# Designing a minibinder against Pseudonocardia phytanoyl-CoA dioxygenase

The target is phytanoyl-CoA dioxygenase from Pseudonocardia.

Target sequence: MTTLDTDGYVVLDGLLDADLLDAVRAAMADALDRDGPRGPGGTLHVDDLRGPAVEAVWTAPRLVAAVEHVLGPDPVRGALHVRAPQPGFGAQALHADFAGPPPPEPQVAVAIVALVDVAEDGGATRLVPGTHRWRRTAPGDTVDRTWPGEVRVALSAGSAVVLDGHLWHSGTRNRSDRRRDALQVTFRRRG

Starting minibinder sequence: MISRRFALWFLVNVLGGIYMRLIRILDKYSGEDEEDRRMYRFYSRLLERVQAFIHRFDERYLDR

Folding the sequences together gives this model.
């Protein structure tokens, strides 16, 4: 039994090696150059990253193995984008990446891949272990409120946390002095 | 009458897509100025309505 089964998440230290990390950062920069920054508020969203680094992320062996553990074989690719809260921003309410009560089989998995070092107070993902099996909607009144049993996942650059997408989680406020760049990579169960 | 397989596909892909788009919209309106607060309130209410619809959809077509 893995932490994915019991807790709903696993940390993959060093998922991206230095070269791939640099290439993903370059793909982010290219997308920003092409499309400009998006949206109001203090959290930058970067869509439509292109090039071979993106394919290498989708196919990273340790990522695929973790996702296939949750979703079964040959999962369907969902979204891949950067979410990057500026200092002072990034707080979200707890949510799952699936809106209804979870079906018996998990339907969604998400990886959050740090492109910079992310300390616990630097906008780290928080999550509530075990909630992926509760069949309950996450509480909405949780922005900037500590939830009992939540865990904040610090990550070194290139490391990732992989979640069962039914797990209650959110971004947290970035209390560091630099933007917290991370990829969000979503997969769906092949139906 | 729709099949359970189609209902699950629709819930995951269509309704789930709308839901996740709203989560992302709320994330963009996280600032403290009045425009962001007004937009956040609007989309939060819309999210609640979408979640309620998803719950009813699940009960009607998936939770038989």
């Amino acid at each position: 039994m893995t932490t994915l089964d019991t807790d709903g998440y696993v940390v993959l230290d060093g998922l991206l090696d230095a070269d791939l990390l640099d290439a993903v950062r370059a793909a982010m920069a290219d997308a920003l150059d092409r499309d400009g920054p998006r949206g109001p508020g203090g959290t930058l969203h970067v869509d439509d990253l292109r090039g071979p680094a993106v394919e290498a992320v989708w196919t990273a062996p340790r990522l695929v193995a973790a996702v296939e553990h949750v979703l079964g074989p040959d999962p369907v690719r969902g979204a891949l984008h950067v979410r990057a809260p500026q200092p002072g921003f990034g707080a979200q309410a707890l949510h799952a990446d699936f809106a209804g009560p979870p079906p018996p089989e998990p339907q969604v998995a998400v990886a959050i891949v740090a492109l910079v070092d992310v300390a616990e107070d630097g906008g780290a993902t928080r999550l509530v272990p075990g909630t992926h099996r509760w069949r309950r909607t996450a509480p909405g009144d949780t922005v900037d409120r500590t939830w009992p049993g939540e865990v904040r996942v610090a990550l070194s650059a290139g490391s990732a946390v992989v979640l069962d997408g039914h797990l209650w989680h959110s971004g947290t406020r970035n209390r560091s002095d630099r933007r917290r760049d991370a990829l969000q990579v979503t997969f769906r169960r092949r139906g | 009458m729709i099949s359970r397989r189609f209902a699950l596909w629709f819930l995951v892909n269509v309704l789930g897509g709308i839901y996740m788009r709203l989560i992302r919209i709320l994330d963009k309106y996280s600032g403290e100025d009045e425009e962001d607060r007004r937009m956040y309130r609007f989309y939060s209410r819309l999210l609640e309505r979408v979640q309620a619809f998803i719950h009813r959809f699940d009960e009607r077509y998936l939770d038989r």

All structures and effects on binding described here are computed, and none has been measured.

1. Y29M is predicted to diminish binding sharply. Binder Tyr29 sits in the loop just after the first helix and rests against target Pro40. With methionine there, the binder can no longer be placed on the target with confidence. A flexible thioether chain may be a poor substitute for a flat ring, either against the proline or in shaping the binder's loop, but without a reliable pose the cause stays open. The starting sequence remains the working design.

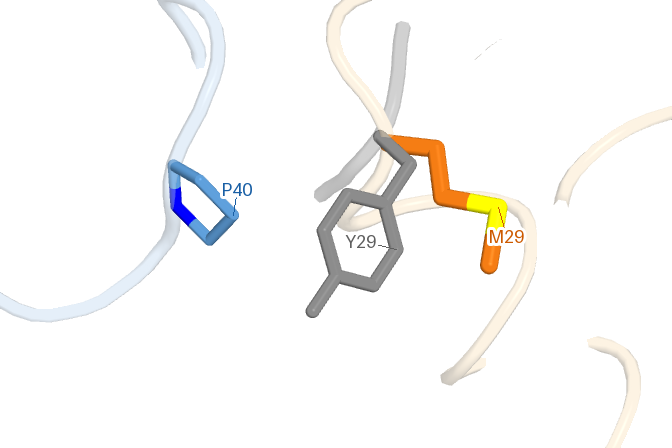
Y29M beside target Pro40, with the old side chain in gray, the new one in orange and target residues in blue. Dashes in these pictures mark polar contacts in a single prediction; the discussion ignores those that don't recur across predictions.

2. D58Y is predicted to boost binding. In the binder's second helix, Asp58 lies against target Pro101, and the tyrosine keeps that contact. This stretch of target loop is rich in proline and offers a carboxylate little to pair with. An aromatic ring probably suits it better, since it can cover the proline's nonpolar face without the cost of shielding a charge from water. D58Y enters the working design.

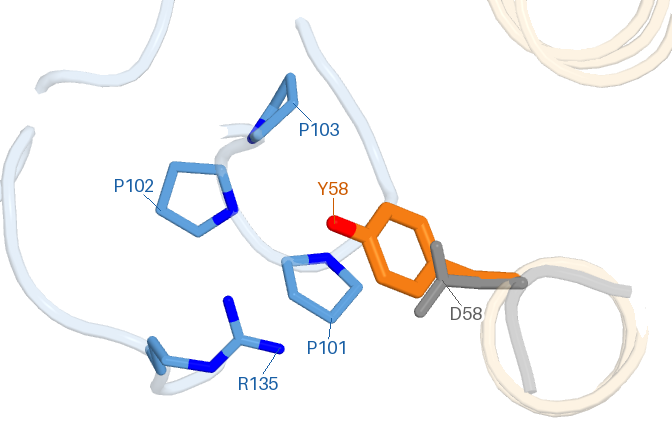
D58Y with target Pro101, Pro102, Pro103 and Arg135.

3. With Y19V, predicted binding is greatly diminished. Tyr19, in the binder's first helix, hydrogen-bonds to the backbone of target Ala96 and lies against target Ala99. Valine has no hydroxyl and only grazes Ala99. Contacts also shift near the end of that helix, where binder Asp27 trades target Gln92 for Thr43, binder Lys28 leaves target His45, and binder Tyr29 leaves target Pro40. The likely lesson is that position 19 needs both the reach of the ring and its polar tip. Tyr19 stays.

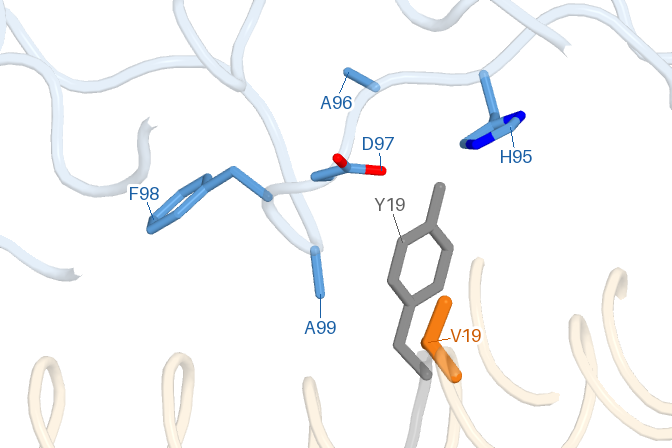
Y19V with the target segment from His95 to Ala99.

4. E32N leaves predicted binding essentially unchanged. Glu32, in the loop between the binder's helices, only brushes target Arg173, and asparagine makes no lasting contact with the target. The negative charge seems to contribute little in this design, as might be expected at a loosely engaged edge of the interface. The working design keeps Glu32.

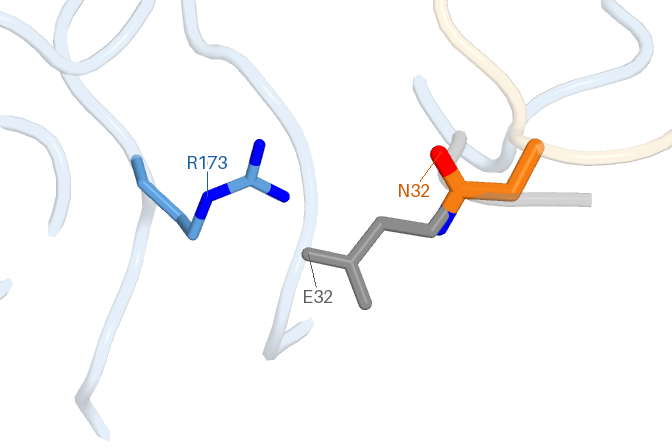
E32N near target Arg173.

5. The K28Q variant is predicted to boost binding. Lys28, at the end of the binder's first helix, lies against target Pro40 and His45, whereas glutamine lies against Gly39 and Pro40. A neutral side chain may be more comfortable than a positive one beside a target loop that also carries Arg38. The surroundings adjust too: binder Asp27 picks up target Thr43, and the backbone of binder Ser30 hydrogen-bonds to target Arg173, although binder Glu32 comes close to the like-charged target Asp144. Binder Tyr29 loses its contact with Pro40, which suggests that this contact alone does not explain the Y29M result. K28Q is carried forward.

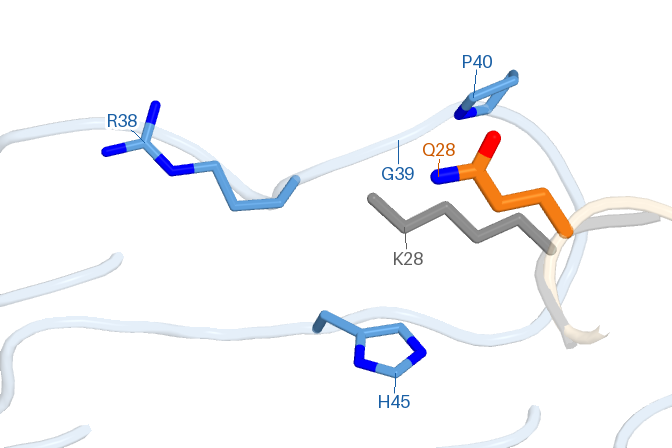
K28Q with target Arg38, Gly39, Pro40 and His45.

6. R5Q/N13E/D27N is predicted to diminish binding severely, and no dependable pose emerges. All three positions are in the binder's first helix. In the working design, Arg5 has no stable target contact and Asn13 hydrogen-bonds to target Arg188. Asp27 touches target Thr43, hydrogen-bonds to His45 and forms a salt bridge with Arg83. Asparagine keeps roughly the shape of aspartate but lacks the charge for that bridge, making it a plausible cause, though the three changes cannot be separated. None is kept.

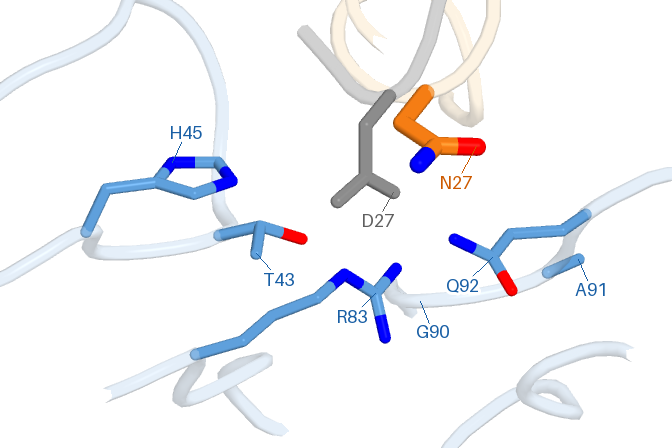
D27N with target Thr43, His45, Arg83 and Gln92.

7. A large drop in predicted binding follows I23S. Ile23, in the binder's first helix, presses against target His95, and the small, polar serine makes no lasting contact. Further along the helix, binder Leu8 and Val12 lose target Gln107, and binder Tyr19 loses target Asp97. New polar contacts appear, including salt bridges from binder Glu32 to target Arg175 and from binder Arg37 to target Asp144, but they evidently do not compensate. Nonpolar bulk against the histidine probably helps seat the whole helix. Ile23 is retained.

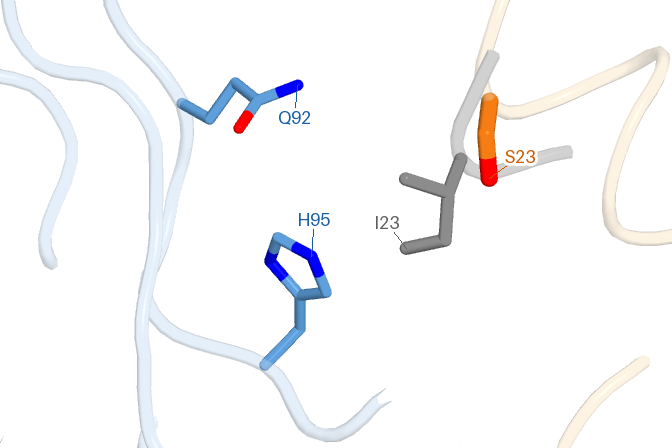
I23S with target Gln92 and His95.

8. R5Y/N13D/D27E is predicted to diminish binding markedly. Binder Tyr5, like the arginine before it, finds no stable partner, while binder Asp13 replaces the hydrogen bond to target Arg188 with a salt bridge. Binder Glu27 keeps the salt bridge to target Arg83 and touches Gln92, but it hydrogen-bonds to Thr43 instead of His45. Elsewhere, binder Arg24 loses its salt bridge to target Asp47, binder Tyr19 leaves target Asp97, and binder Ser30 loses a hydrogen bond to the backbone of target Gly90. The extra methylene at position 27 may upset a closely fitted polar network, but the other two changes could also be responsible. The working design stays as it is.

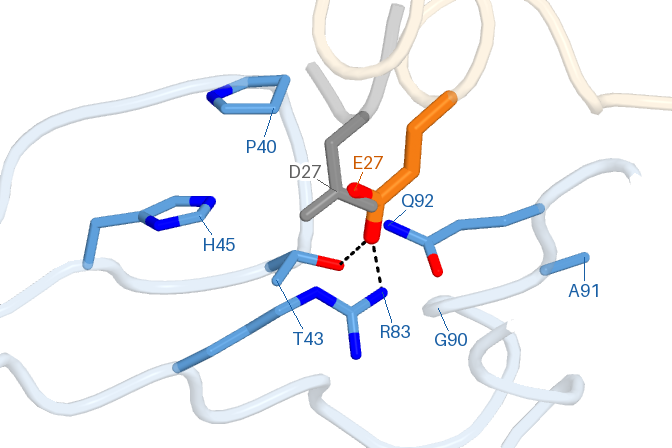
D27E with target Thr43, His45, Arg83 and Gln92.

9. For R5H/V12Q/D27L, predicted binding is steeply diminished, and the binder's position becomes uncertain. Binder Arg5 has no regular contact to lose. Binder Val12, which sits against target Gln107, becomes longer and polar. Leucine at binder position 27 can neither hydrogen-bond to target His45 nor pair with target Arg83. Losing that polar anchor is a reasonable explanation, although this variant does not isolate it. All three changes are dropped.

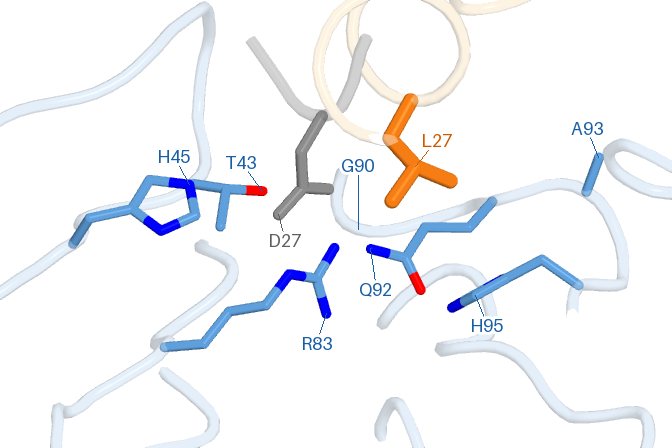
D27L with target Thr43, His45, Arg83, Gln92 and His95.

10. N13I makes no appreciable difference to predicted binding. Binder Asn13 hydrogen-bonds to target Arg188, and isoleucine instead leans against the same residue. Arginine has a hydrocarbon stem as well as a charged tip, so nonpolar contact may stand in for the hydrogen bond. At the far end of the binder, His55 loses its hydrogen bond to target Thr137 and Asp63 its salt bridge to target Arg135, with no clear net cost. Asn13 remains in the working design.

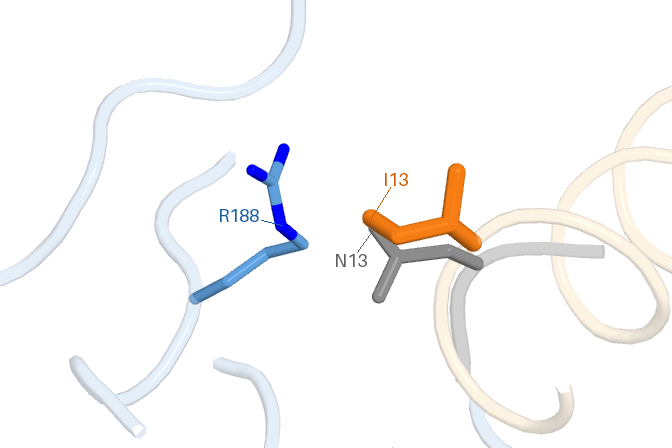
N13I beside target Arg188.

11. L8E/M20Q/E32W is predicted to diminish binding strongly, leaving no trustworthy model of the complex. In the working design, binder Leu8 contacts target Gln107 and binder Met20 contacts target Asp97. Binder Glu32 lies against target Arg173 and near Asp144. The variant makes two nonpolar positions on the first helix polar and puts a bulky ring in the loop. Weakening the helix's nonpolar face could account for the result, but so could the tryptophan, since the earlier tolerance of asparagine says little about so large a residue. The variant is set aside.

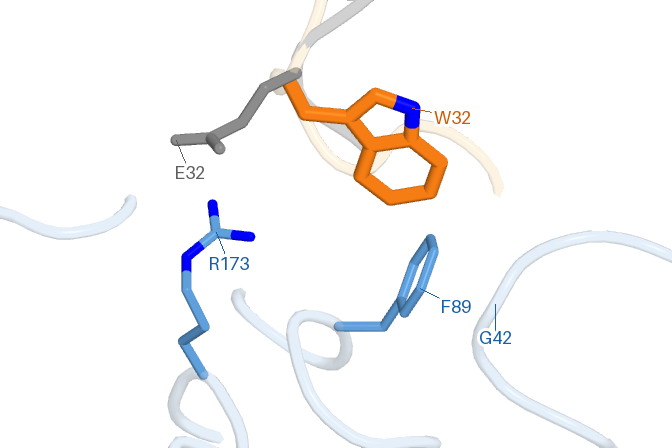
E32W with target Gly42, Phe89 and Arg173.

12. R24I is predicted to diminish binding. Arg24, in the binder's first helix, lies along target His45, hydrogen-bonds to it and forms a salt bridge with target Asp47. Isoleucine does none of this and makes only glancing contact with target Arg38. Binder Asp27 also loses target Thr43. This patch appears to favor a long, positively charged hydrogen-bond donor over a short hydrophobic group. Arg24 stays.

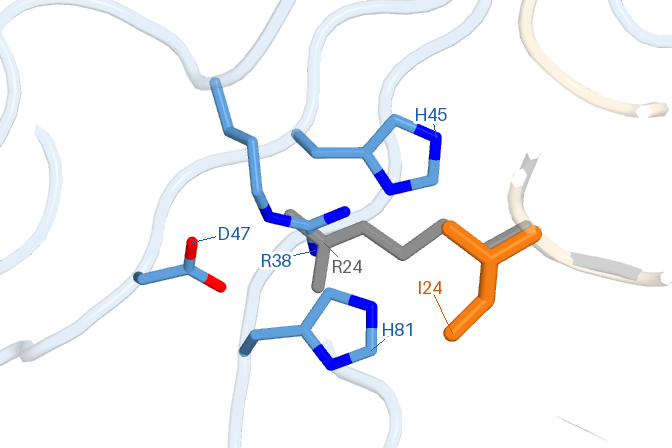
R24I with target Arg38, His45, Asp47 and His81.

13. Predicted binding holds about level with A52R. Position 52 is in the binder's second helix, and neither alanine nor arginine makes a persistent contact with the target. The added length and charge presumably lie outside the interface, where they matter little. The change is not adopted.

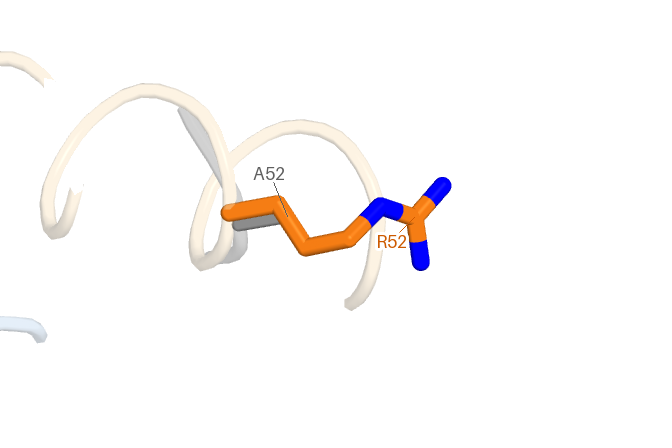
A52R, with no target residue close enough to be drawn.

14. Q28Y/I54A/H55F is predicted to boost binding substantially. Binder Tyr28 keeps the glutamine's contacts with target Gly39 and Pro40 and extends to Arg38 and His45. In the binder's second helix, Ala54 still touches target Ala99 despite being smaller than isoleucine. Binder Phe55 gives up the histidine's hydrogen bonds to the Ala99 backbone and to Thr137, but it stays against target Gly100 and Pro101 and now also lies against Arg136 and Thr137. Binder Tyr19 gains contact with target Phe98, and binder Asp27 settles against target His45. Meanwhile, binder Ser30 loses its hydrogen bonds to target Gly90 and Arg173, and binder Tyr40 leaves target Val143. Broad rings probably suit these glycine- and proline-containing loops, whose small residues leave flat surface to cover, but no single change can be given the credit. All three join the working design.

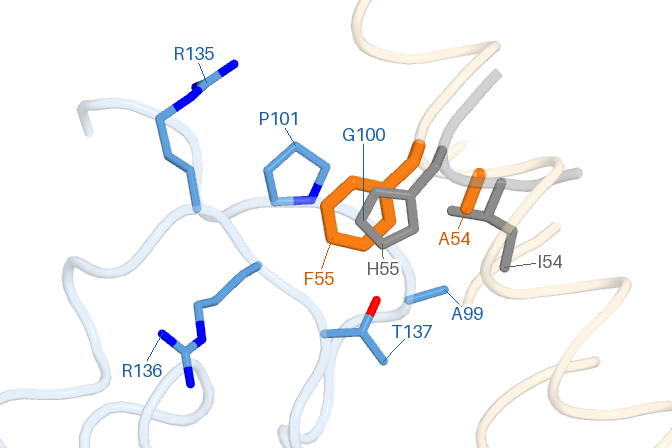
H55F and I54A with target Ala99, Gly100, Pro101, Arg136 and Thr137.

15. With M20F, binding is predicted to diminish. Methionine and phenylalanine at this position in the binder's first helix both contact target Asp97, so the local contact does not explain the result. Binder Ser30 regains its hydrogen bonds to target Gly90 and Arg173, but binder Leu8 and Val12 lose target Gln107, and Val12 also loses target Arg188. The rigid ring may nudge the helix and loosen its N-terminal end, where flexible methionine can adapt. Met20 is kept.

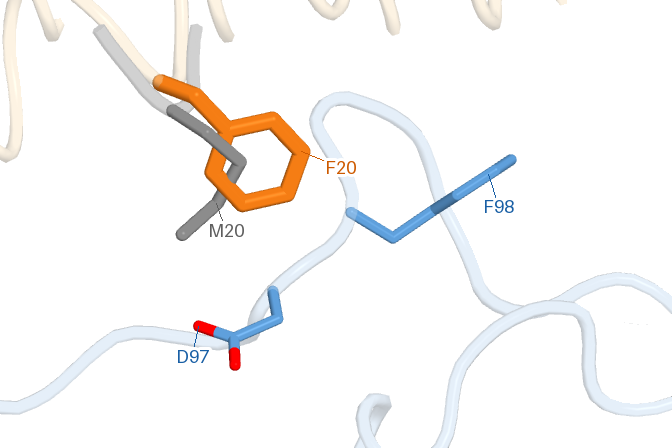
M20F with target Asp97 and Phe98.

16. R5N/Y19N/Y58I is predicted to diminish binding by a wide margin. Binder Arg5 only skims target Gly191, and asparagine has no stable contact. Binder Asn19 still touches target Ala99 but loses the tyrosine's hydrogen bond to the Ala96 backbone and its contacts with Asp97 and Phe98. Binder Ile58 sits against target Gly100 and Pro101, whereas the tyrosine spans Pro101 and Pro103. Binder Gln51 gains target Thr137, while binder Leu8 loses target Gln107 and binder Val12 loses target Arg188. Given the Y19V result, shortening position 19 is a likely contributor, though its share is unknown. The working design is unchanged.

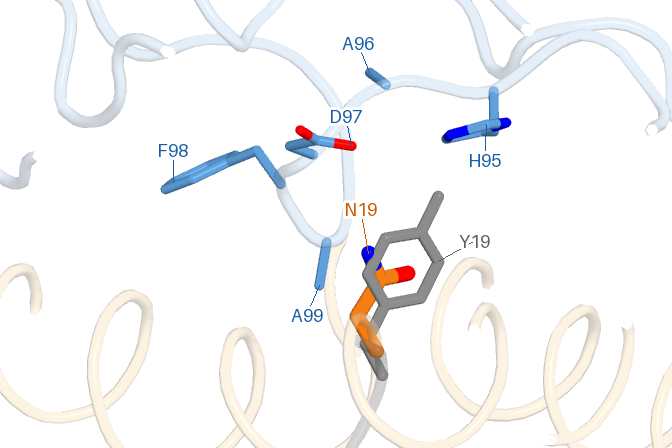
Y19N with the target segment from His95 to Ala99.

The best design overall is variant 14, which differs from the start by K28Y/I54A/H55F/D58Y. Its interface is modelled with confidence, and its predicted binding is greatly boosted over that of the starting design.

Final sequence: MISRRFALWFLVNVLGGIYMRLIRILDYYSGEDEEDRRMYRFYSRLLERVQAFAFRFYERYLDR

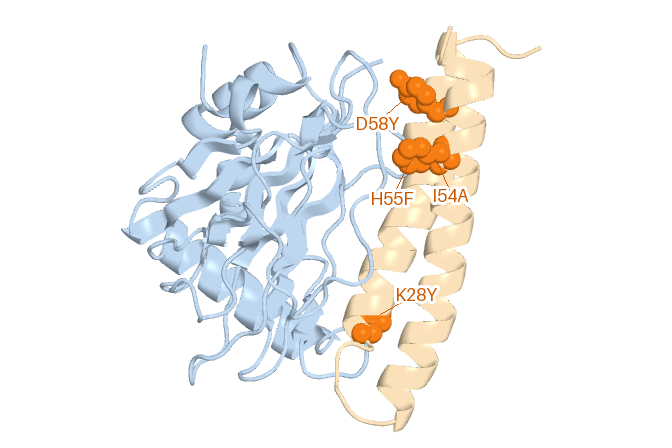
The final complex, with the target in pale blue, the binder in pale orange and the side chains that differ from the start as orange spheres.

For this target, the predictions favor a first helix that combines nonpolar contact with well-placed polar groups. Binder Tyr19 reaches the target's Ala96 backbone, Ile23 covers target His95, and flexible Met20 lies against target Asp97. Leu8, Leu11 and Val12 line the same helix near target Phe98 and Gln107, although none is tested alone. Around target His45, the favored arrangement pairs binder Arg24 with target Asp47 and binder Asp27 with target Arg83. The case for Asp27 rests on variants with several changes.

On the target's loops, the predictions favor aromatic side chains: binder Tyr58 against Pro101 and Pro103 and, as a set with small Ala54, Tyr28 against Gly39 and Pro40 and Phe55 between Pro101 and Thr137. Binder positions 13, 32 and 52 tolerate the single changes tried. The predictions argue against shrinking Tyr19 or Ile23, replacing Arg24 with a short hydrophobic residue, putting phenylalanine at position 20 or exchanging Tyr29 for methionine. They also suggest caution with any change to the charge or length of Asp27.